# Changing a helical minibinder against an Enterococcus DUF722 protein

The starting design is a 69-residue minibinder that lays two helices against a DUF722 domain-containing protein from Enterococcus.

Target sequence: MRTLSEATKKSLDEELFEYNSIAYEIALRKLEIETTREQDENVGGGKSGYISKIPESLVIKYSEDSRIQYLEKLRSDIEQLYHECTEEQRLIIDLRWLLNESNTWEEVATKIHCSEKSVYRKREKILERYAKIKGKM

Starting binder: MKEKEEKYSFFEFFFDLQEELLDEVIKEKRESGDNPDDVKEELKQVPEQMQEIMKEANKKRLEFFRESN

Co-folded model of the target and the binder:
């Protein structure tokens, strides 16, 4: 059985904390791209036929954007992790990384009714699964 | 009640809902021509609102898990 280095565990932990804001960060980046495009094209407001829909050129710009590509990959990997997890593991992910409650691992252990030693073992299993998804194991 | 084993998890649902709300904010900007800085402020509110809903749903899931051992 392989174990993760402490440096790898820290990196994976930080990535999981990012999931919470992915949708917002993508939206913010899309707004930035759209605003720059409007300035360059002198797009006017008005009725149908103006930018009430996403034009094809913006879709291409979104698909090519490095920040959006990173965020979408990150989302996909974390969602795959969650899909592969047991209900207990999913609750741990919610409590530790998804909700903005700032739960410590001791608080997570208390909420799911297990020992601190047990919760760190459960944390290890979750991070090992995530590492495999990311190709780091 | 759980007739299908879900690919569609608890927080994937909230992600999709958040995404939909954020897209609606941006769509309204397109239609009205609102100042981008005002749109950014409105975008910030969506994740905060989602957190309150997610916390309540998680509380119920956690209670159910505890009772089911």
């Amino acid at each position: 059985m392989r174990t993760l280095s402490e440096a790898t565990k820290k990196s994976l932990d930080e990535e999981l904390f990012e999931y919470n804001s992915i949708a917002y960060e993508i939206a913010l980046r899309k707004l930035e791209i759209e605003t720059t495009r409007e300035q360059d094209e002198n797009v006017g407001g008005g009725k149908s036929g103006y930018i009430s829909k996403i034009p094809e050129s913006l879709v291409i710009k979104y698909s090519e954007d490095s920040r959006i590509q990173y965020l979408e990959k990150l989302r996909s990997d974390i969602e795959q992790l969650y899909h592969e997890c047991t209900e207990e593991q999913r609750l741990i992910i919610d409590l530790r990384w998804l909700l903005n409650e700032s739960n410590t691992w001791e608080e997570v252990a208390t909420k799911i009714h297990c020992s601190e030693k047990s919760v760190y073992r459960k944390r290890e299993k979750i991070l090992e699964r995530y590492a495999k998804i990311k190709g780091k194991m | 009640m759980k007739e299908k084993e879900e690919k569609y998890s608890f927080f994937e649902f909230f992600f999709d809902l958040q995404e939909e709300l954020l897209d609606e904010v941006i769509k309204e900007k397109r239609e009205s021509g609102d100042n981008p800085d005002d749109v950014k402020e409105e975008l910030k509110q969506v994740p905060e609102q989602m957190q309150e809903i997610m916390k309540e749903a998680n509380k119920k899931r956690l209670e159910f898990f505890r009772e089911s051992n």

The binder's first helix runs along target Tyr19, Ala23 and Ala27, forming salt bridges with target Arg75 and Glu34. Its second returns past target Tyr24 and the Leu99 to Glu101 loop, ending near target Leu91 and Lys111.

All structures and outcomes here come from computed predictions, not measured affinities. Each mutant is compared with the working design, the best binder so far.

## 1. F15Y+N58F+F65W

Binder Phe15 rests against target Tyr19, Ile22, Ala23 and Arg75. On the second helix, Asn58 hydrogen-bonds to target Asp94, and Phe65 contacts target Glu88 and Leu91.

Predicted binding is improved, and this becomes the working design. Binder Tyr15 keeps the same neighbors, Phe58 lies against target Leu91, Asp94, Leu95 and Leu99, and Trp65 extends to target Ile112. Covering that leucine-rich surface probably outweighs the lost hydrogen bond, though no change is tested alone.

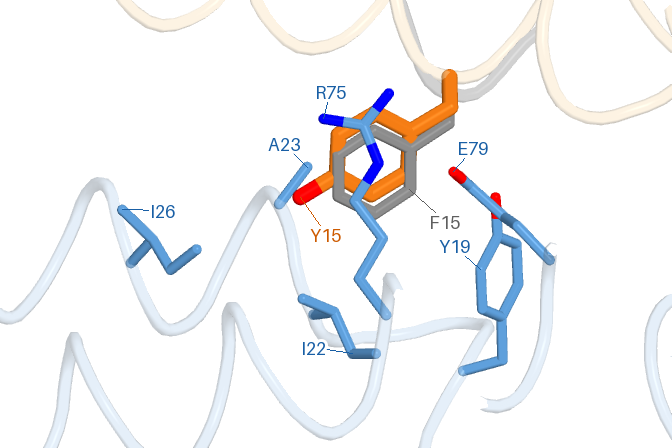
F15Y beside target Tyr19, Ile22, Ala23 and Arg75, with the old side chain gray, the new one orange and target residues blue. Throughout, dashed lines are the polar contacts of just the one model drawn; the text counts only contacts that most of the models share.

## 2. S9R+R30N+L62A

Binder Ser9, in the N-terminal loop, touches target Tyr82. Arg30 pairs with target Glu34, and Leu62 contacts target Leu91.

The mutant underperforms in silico and is dropped. Arg9 finds no lasting partner, Asn30 cannot keep the salt bridge, and Ala62 hardly reaches the leucine. Losing either the charge pair or the hydrophobic cover could be responsible.

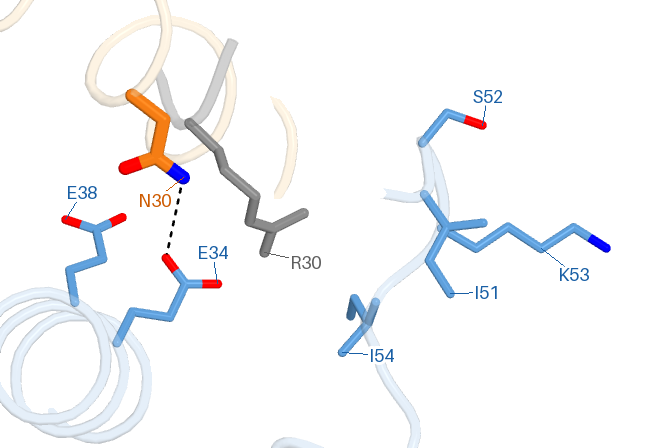
R30N near target Glu34, Glu38 and Ile51.

## 3. E12Q+Y15A+Q51K

Binder Glu12 sits by target Glu79 and hydrogen-bonds to target His83, while Tyr15 covers the patch around target Ile22. Gln51 hydrogen-bonds to target Asn20 and the backbone of target Leu98 and Asn100.

Predicted binding is reduced. All three replacements only graze the target. Removing the ring and those hydrogen bonds probably costs more than is gained by relieving the repulsion between glutamates.

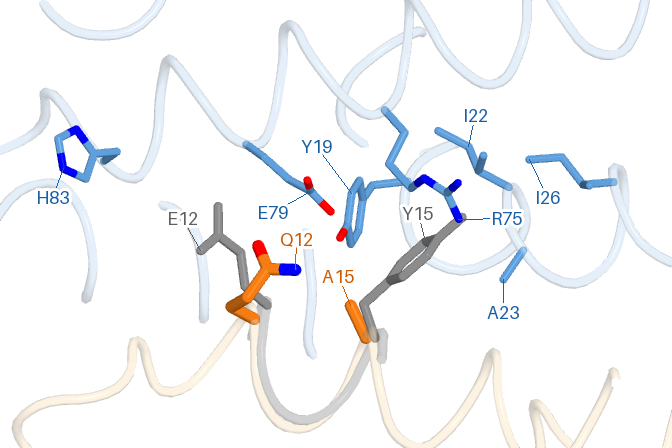
Y15A and E12Q facing target Tyr19, Ile22, Arg75, Glu79 and His83.

## 4. L43W+L62W+W65Y

These are all second-helix positions. Binder Leu43 meets target Tyr24 and Ala27, Leu62 meets target Leu91, and Trp65 spans target Glu87, Glu88, Leu91 and Ile112.

The combination is predicted to be very harmful. No reliable bound arrangement emerges, so there are no new contacts to interpret. Tryptophan may be too bulky for either leucine site, but that is a guess.

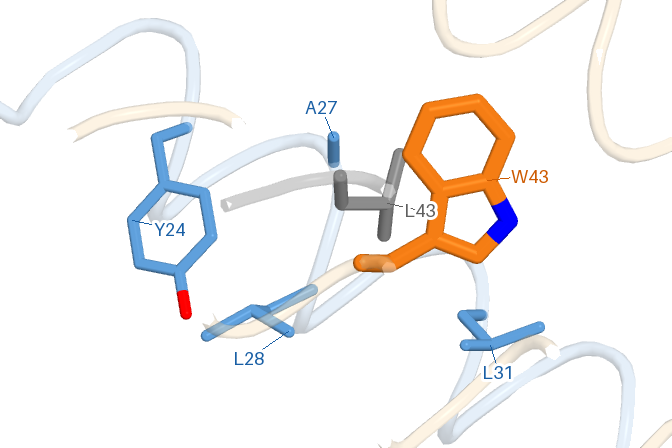
L43W overlaid on the working design's pose, beside target Tyr24, Ala27, Leu28 and Leu31.

## 5. S9W+F11V+M54Y

Binder Ser9 touches target Tyr82, Phe11 sits among target Tyr19, Glu79, Tyr82 and Leu98, and Met54 contacts target Leu99.

This mutant outperforms in silico and takes over as the working design. Trp9 spreads across target Tyr82, His83 and Arg90, hydrogen-bonding to the histidine, and Val11 keeps most of the phenylalanine's neighbors. Tyr54 covers target Leu98 and Leu99 and hydrogen-bonds to target Asp94. A ring with a polar tip plausibly suits that mixed surface.

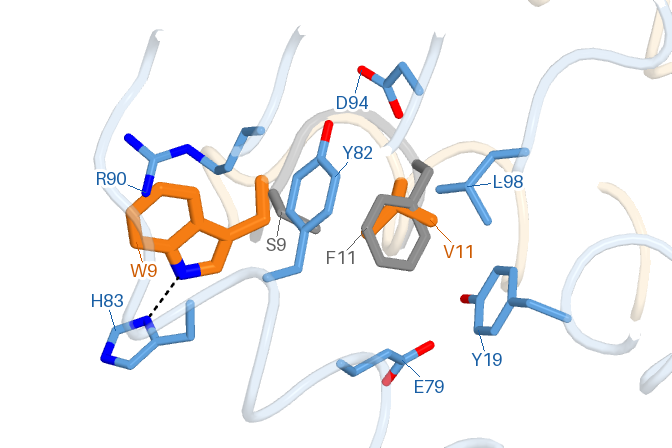
F11V and S9W around target Tyr19, Tyr82, His83, Arg90 and Leu98.

## 6. E12D+L22W+K55E

Binder Glu12 lies next to target Glu79, and Leu22 against target Ala23 and Ala27. Lys55 hydrogen-bonds to target Asn100 and touches target Glu101.

Predicted binding is sharply reduced. Asp12 hydrogen-bonds to target His83 and Trp22 adds target Tyr24, but Glu55 largely leaves the loop, and binder residues 11, 15 and 47 lose contacts. An acid facing target Glu101 is a likely liability, and the tryptophan may also shift the helices.

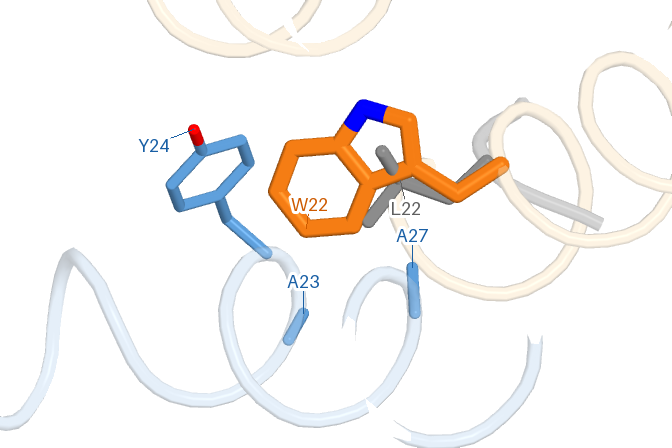
L22W against target Ala23, Tyr24 and Ala27.

## 7. W9A+V11A+N35S

Binder Trp9 covers target Tyr82, His83 and Arg90, and Val11 touches target Tyr19, Tyr82 and Leu98. Asn35, between the helices, has no regular partner.

The changes are predicted to be harmless, but without a gain the working design stays. Both alanines retain only target Tyr82, and Ser35 remains unengaged. Large side chains seem dispensable here, which hints that Tyr54 mattered more in mutant 5.

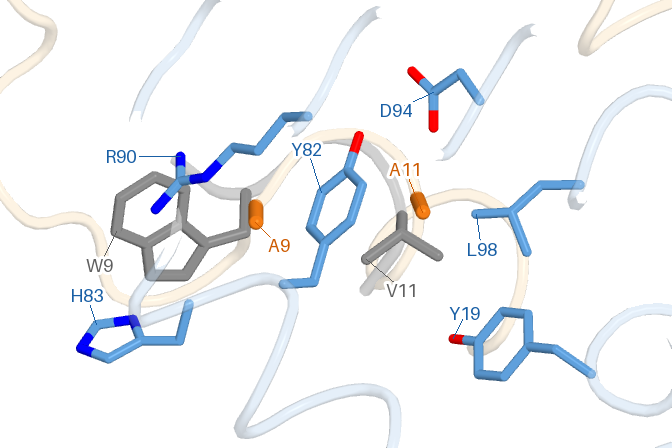
V11A and W9A near target Tyr19, Tyr82, His83 and Leu98.

## 8. E12N+Q18H+R30A+K55N

On the binder's first helix, Glu12 neighbors target Glu79, Gln18 touches target Ala23, and Arg30 pairs with target Glu34. On the second, Lys55 contacts target Asn100 and Glu101.

The set is predicted to be harmful. Asn12 hydrogen-bonds to target Glu79 and His18 keeps its neighbor, but Ala30 loses the salt bridge and Asn55 holds only target Leu99. Removing positive charges beside target glutamates is a plausible cause.

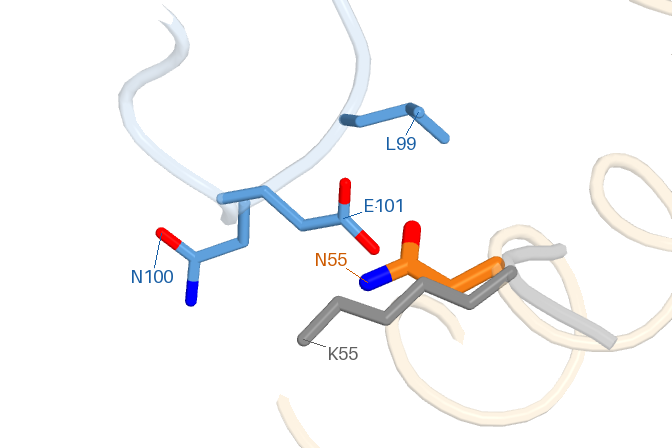
K55N at target Leu99, Asn100 and Glu101.

## 9. E12Y+E19K+R61L

Binder Glu12 adjoins target Glu79, and Glu19 brushes target Arg75. Arg61 hydrogen-bonds to target Tyr82 and bridges target Glu87 and Asp94, although target Arg90 is close.

The mutant underperforms in silico. Tyr12 hydrogen-bonds to the backbone of target Glu79, Lys19 contributes little, and binder Asp16 loses its bridge to target Arg75. Leu61 keeps only the contact with target Leu91, so abandoning the arginine's polar network is a likely cost.

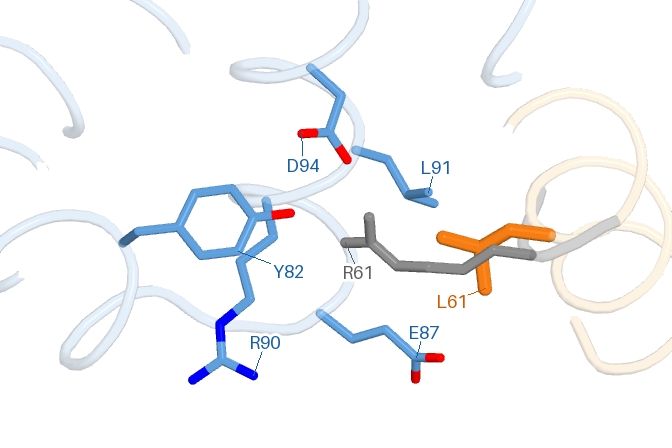
R61L among target Tyr82, Glu87, Arg90, Leu91 and Asp94.

## 10. P36K+P47H+Q51T+K55R

Along the binder's second helix, Pro36 skims target Leu31 and Thr35, and Pro47 touches target Tyr24. Gln51 and Lys55 both hydrogen-bond to the target loop around Asn100.

Together these are predicted to be helpful, and all four enter the working design. Lys36 contacts target Leu31, His47 and Thr51 hydrogen-bond to target Asn20, and Arg55 bonds to the backbone of target Leu99 and Asn100. The new polar contacts may explain the gain, and replacing prolines could also steady the helix.

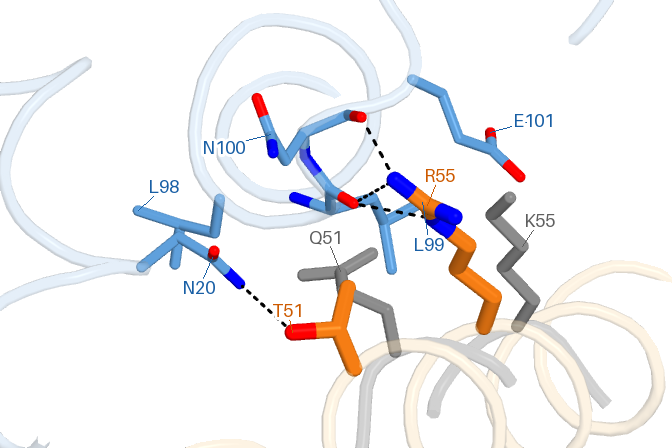
K55R and Q51T beside target Asn20 and the Leu98 to Glu101 stretch.

## 11. W9G+L22A+R55K

Binder Trp9 lies over target Tyr82, His83 and Arg90, Leu22 meets target Ala23 and Ala27, and Arg55 hydrogen-bonds to the target loop's backbone.

Predicted binding is unchanged, so nothing is adopted. Gly9 and Ala22 make little contact, while Lys55 stays against target Leu99 and Glu101 without the backbone bonds. Given the Glu55 and Asn55 mutants, a long, positive side chain may matter more than those bonds.

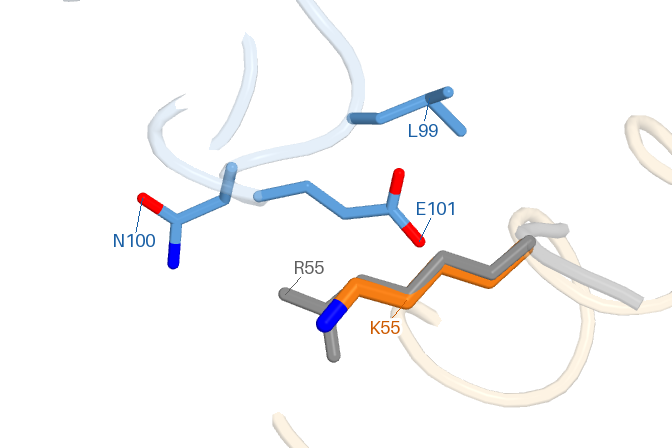
R55K next to target Leu99, Asn100 and Glu101.

## 12. W9T+E12P+D34V

Binder Trp9 and Glu12 both hydrogen-bond to target His83, with Glu12 also close to target Glu79. Asp34, in the connecting loop, has no consistent target contact.

The mutant performs about equally in silico and is set aside. Thr9 only brushes the surface, Pro12 touches target Glu79, and Val34 stays free. Glu12 therefore looks replaceable, and the earlier losses involving it may stem from the accompanying changes.

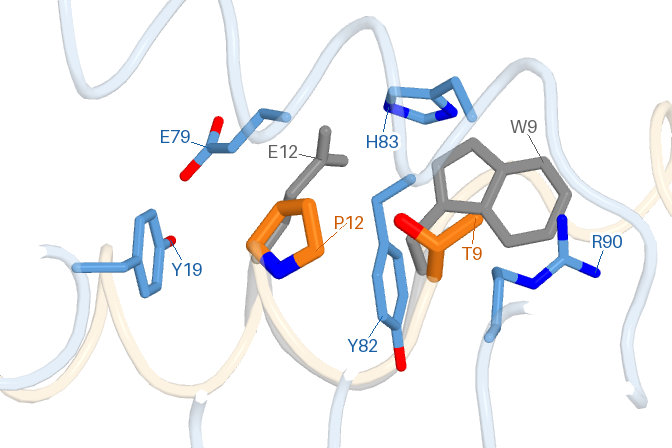
E12P and W9T near target Glu79, Tyr82 and His83.

## 13. E31D+K44S+Y54K

Binder Glu31 has no stable partner, and Lys44 touches target Tyr24. Tyr54 covers target Leu98 and Leu99 while bonding to target Asp94.

These changes are predicted to be harmless, and the working design stands. Asp31 grazes target Ser52, and Ser44 keeps the tyrosine contact. Lys54 touches target Leu99 and hydrogen-bonds to target Asn20, suggesting that another long, polar-tipped side chain can replace the ring.

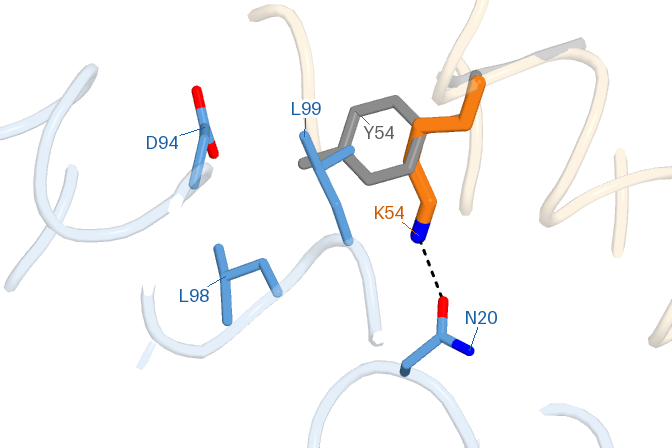
Y54K amid target Asn20, Asp94, Leu98 and Leu99.

## 14. Y15V+Y54V+R66K

Binder Tyr15 covers target Tyr19, Ile22, Ala23 and Arg75, and Tyr54 reaches target Asp94, Leu98 and Leu99. Near the C-terminus, Arg66 hydrogen-bonds to the backbone of target Lys111.

Predicted binding is greatly reduced. Val15 loses target Ile22 and Ala23, Val54 disengages, and Lys66 makes only glancing contact. Valine is probably too short for the tyrosine sites, and its branching is also unfavorable in helices.

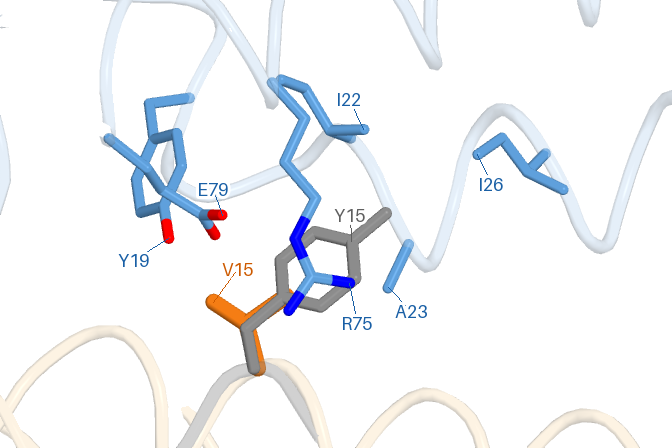
Y15V facing target Tyr19, Ile22, Ala23 and Arg75.

## 15. V11T+E12S+D23E+Y54I

Binder Val11 contacts target Tyr19, Tyr82 and Leu98, Glu12 meets target Glu79 and His83, and Asp23 pairs with target Lys30. Tyr54 lies over target Leu98 and Leu99.

This combination is predicted to be harmful. Glu23 preserves its salt bridge, but Thr11 keeps only target Tyr82, Ser12 disengages, and Ile54 scarcely reaches target Leu99. Since positions 11 and 12 have tolerated lost contacts before, the short, branched residue at 54 is the likeliest cause.

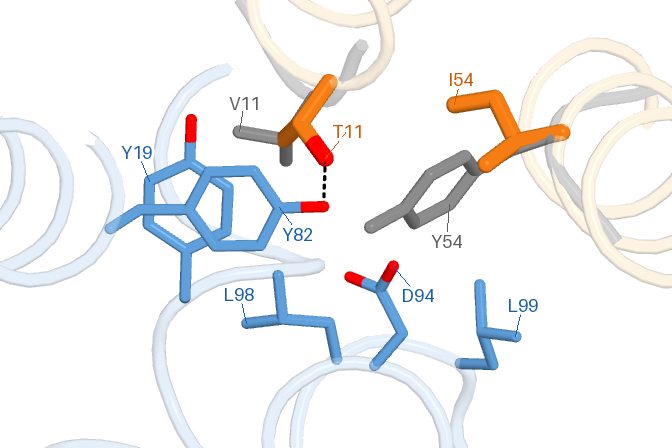
V11T and Y54I around target Tyr19, Tyr82, Asp94, Leu98 and Leu99.

## 16. F10W+D16E+K44R

Binder Phe10 skims target Tyr82, Asp16 pairs with target Arg75, and Lys44 touches target Tyr24.

Predicted binding is essentially unchanged, and the mutant is not kept. Trp10 finds no steady partner, while Glu16 and Arg44 reproduce the old contacts, as might be expected when charge is conserved.

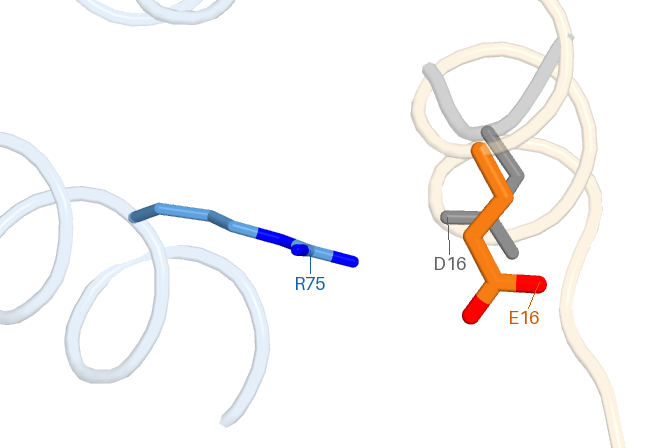
D16E beside target Arg75.

## 17. W9T+K29H+T51S

Binder Trp9 contacts target Tyr82, His83 and Arg90. Lys29 touches target Leu31 and pairs with target Glu38, and Thr51 hydrogen-bonds to target Asn20.

In silico the mutant ties with the working design, which stays. Thr9 still touches target Tyr82 and His83, His29 keeps only the leucine contact, and Ser51 loses its hydrogen bond. These particular polar interactions apparently contribute little.

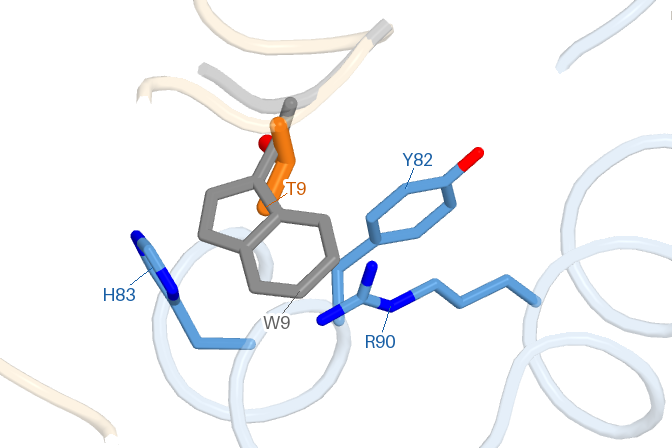
W9T by target Tyr82, His83 and Arg90.

## 18. L22H+K40R+R66M

Binder Leu22 meets target Ala23 and Ala27, and Lys40 brushes target Leu28 and Leu31. Arg66 touches target His113 and bonds to the backbone of target Lys111.

The set is predicted to be harmless but is not carried forward. His22 hydrogen-bonds to the backbone of target Ala23, Arg40 rests on target Leu28, and Met66 contacts target Ile112 and His113. Arg66's hydrogen bond seems optional, which points toward the valines in mutant 14.

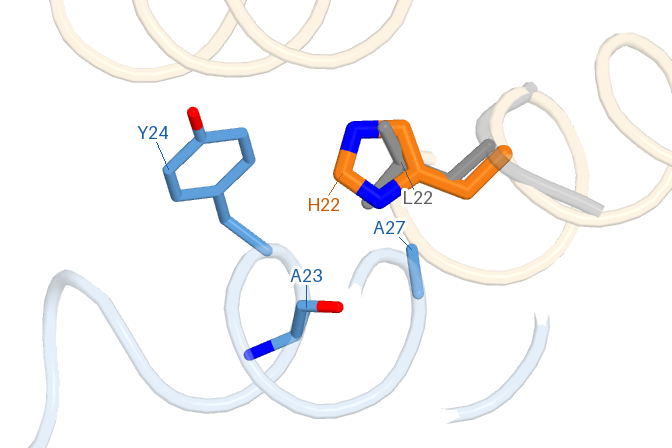
L22H alongside target Ala23, Tyr24 and Ala27.

## 19. L22M+L43M+R66W

Binder Leu22 and Leu43 share target Ala27, with Leu43 also touching target Tyr24 and Leu28. Arg66 meets target Lys111 and His113.

Predicted binding is again about unchanged, leaving the working design in place. Met22 contacts target Tyr24 and Ala27, Met43 adds target Leu31, and Trp66 keeps the backbone hydrogen bond. Flexible methionine probably fits the leucine sites without adding much.

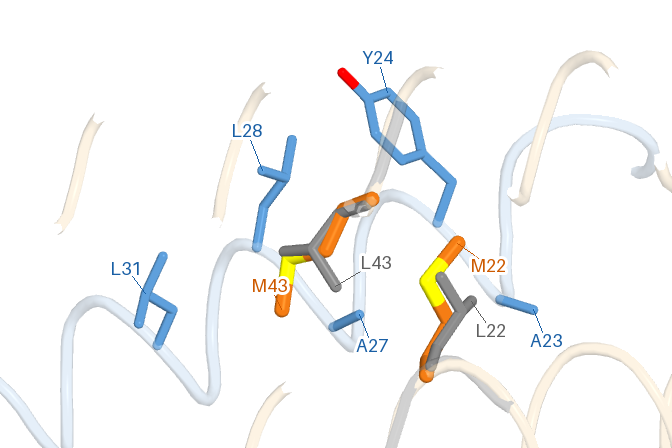
L43M and L22M against target Ala23, Tyr24, Ala27, Leu28 and Leu31.

## The best design and what the target wants

The best design is mutant 10, which also carries the changes from mutants 1 and 5. Its predicted binding is greatly improved over the start, and its modelled interface is confident.

Final binder: MKEKEEKYWFVEFFYDLQEELLDEVIKEKRESGDNKDDVKEELKQVHEQMTEIYREAFKKRLEFWRESN

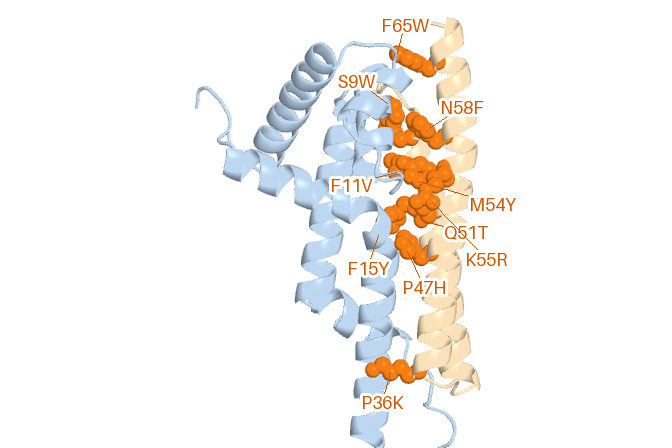
The whole final complex, with the target pale blue, the binder pale orange and side chains that differ from the start as orange spheres.

Because changes always come in groups, individual preferences are inferred. The predictions favor aromatic residues at binder position 15, over target Tyr19, Ile22 and Ala23, and at 58 and 65, along the surface around target Leu91. Position 54 appears to need a long side chain with a polar tip, such as tyrosine or lysine, beside target Leu99. Moderate hydrophobic bulk suits 43 and 62.

Around these, the predictions favor arginine at binder position 30 facing target Glu34, arginine or lysine at 55 near target Glu101, and arginine at 61 facing target Asp94. An acid at 16 complements target Arg75, and histidine at 47 supplies a hydrogen bond to target Asn20. Binder positions 9, 22, 44 and 66 accept several substitutions.

Changes to avoid, judging by the mutants that fare poorly in silico, are small residues at 15, valine or isoleucine at 54, and loss of the positive charge at 30, 55 or 61. Tryptophan at 22, 43 or 62 is also suspect, appearing only in mutants with sharply reduced predicted binding.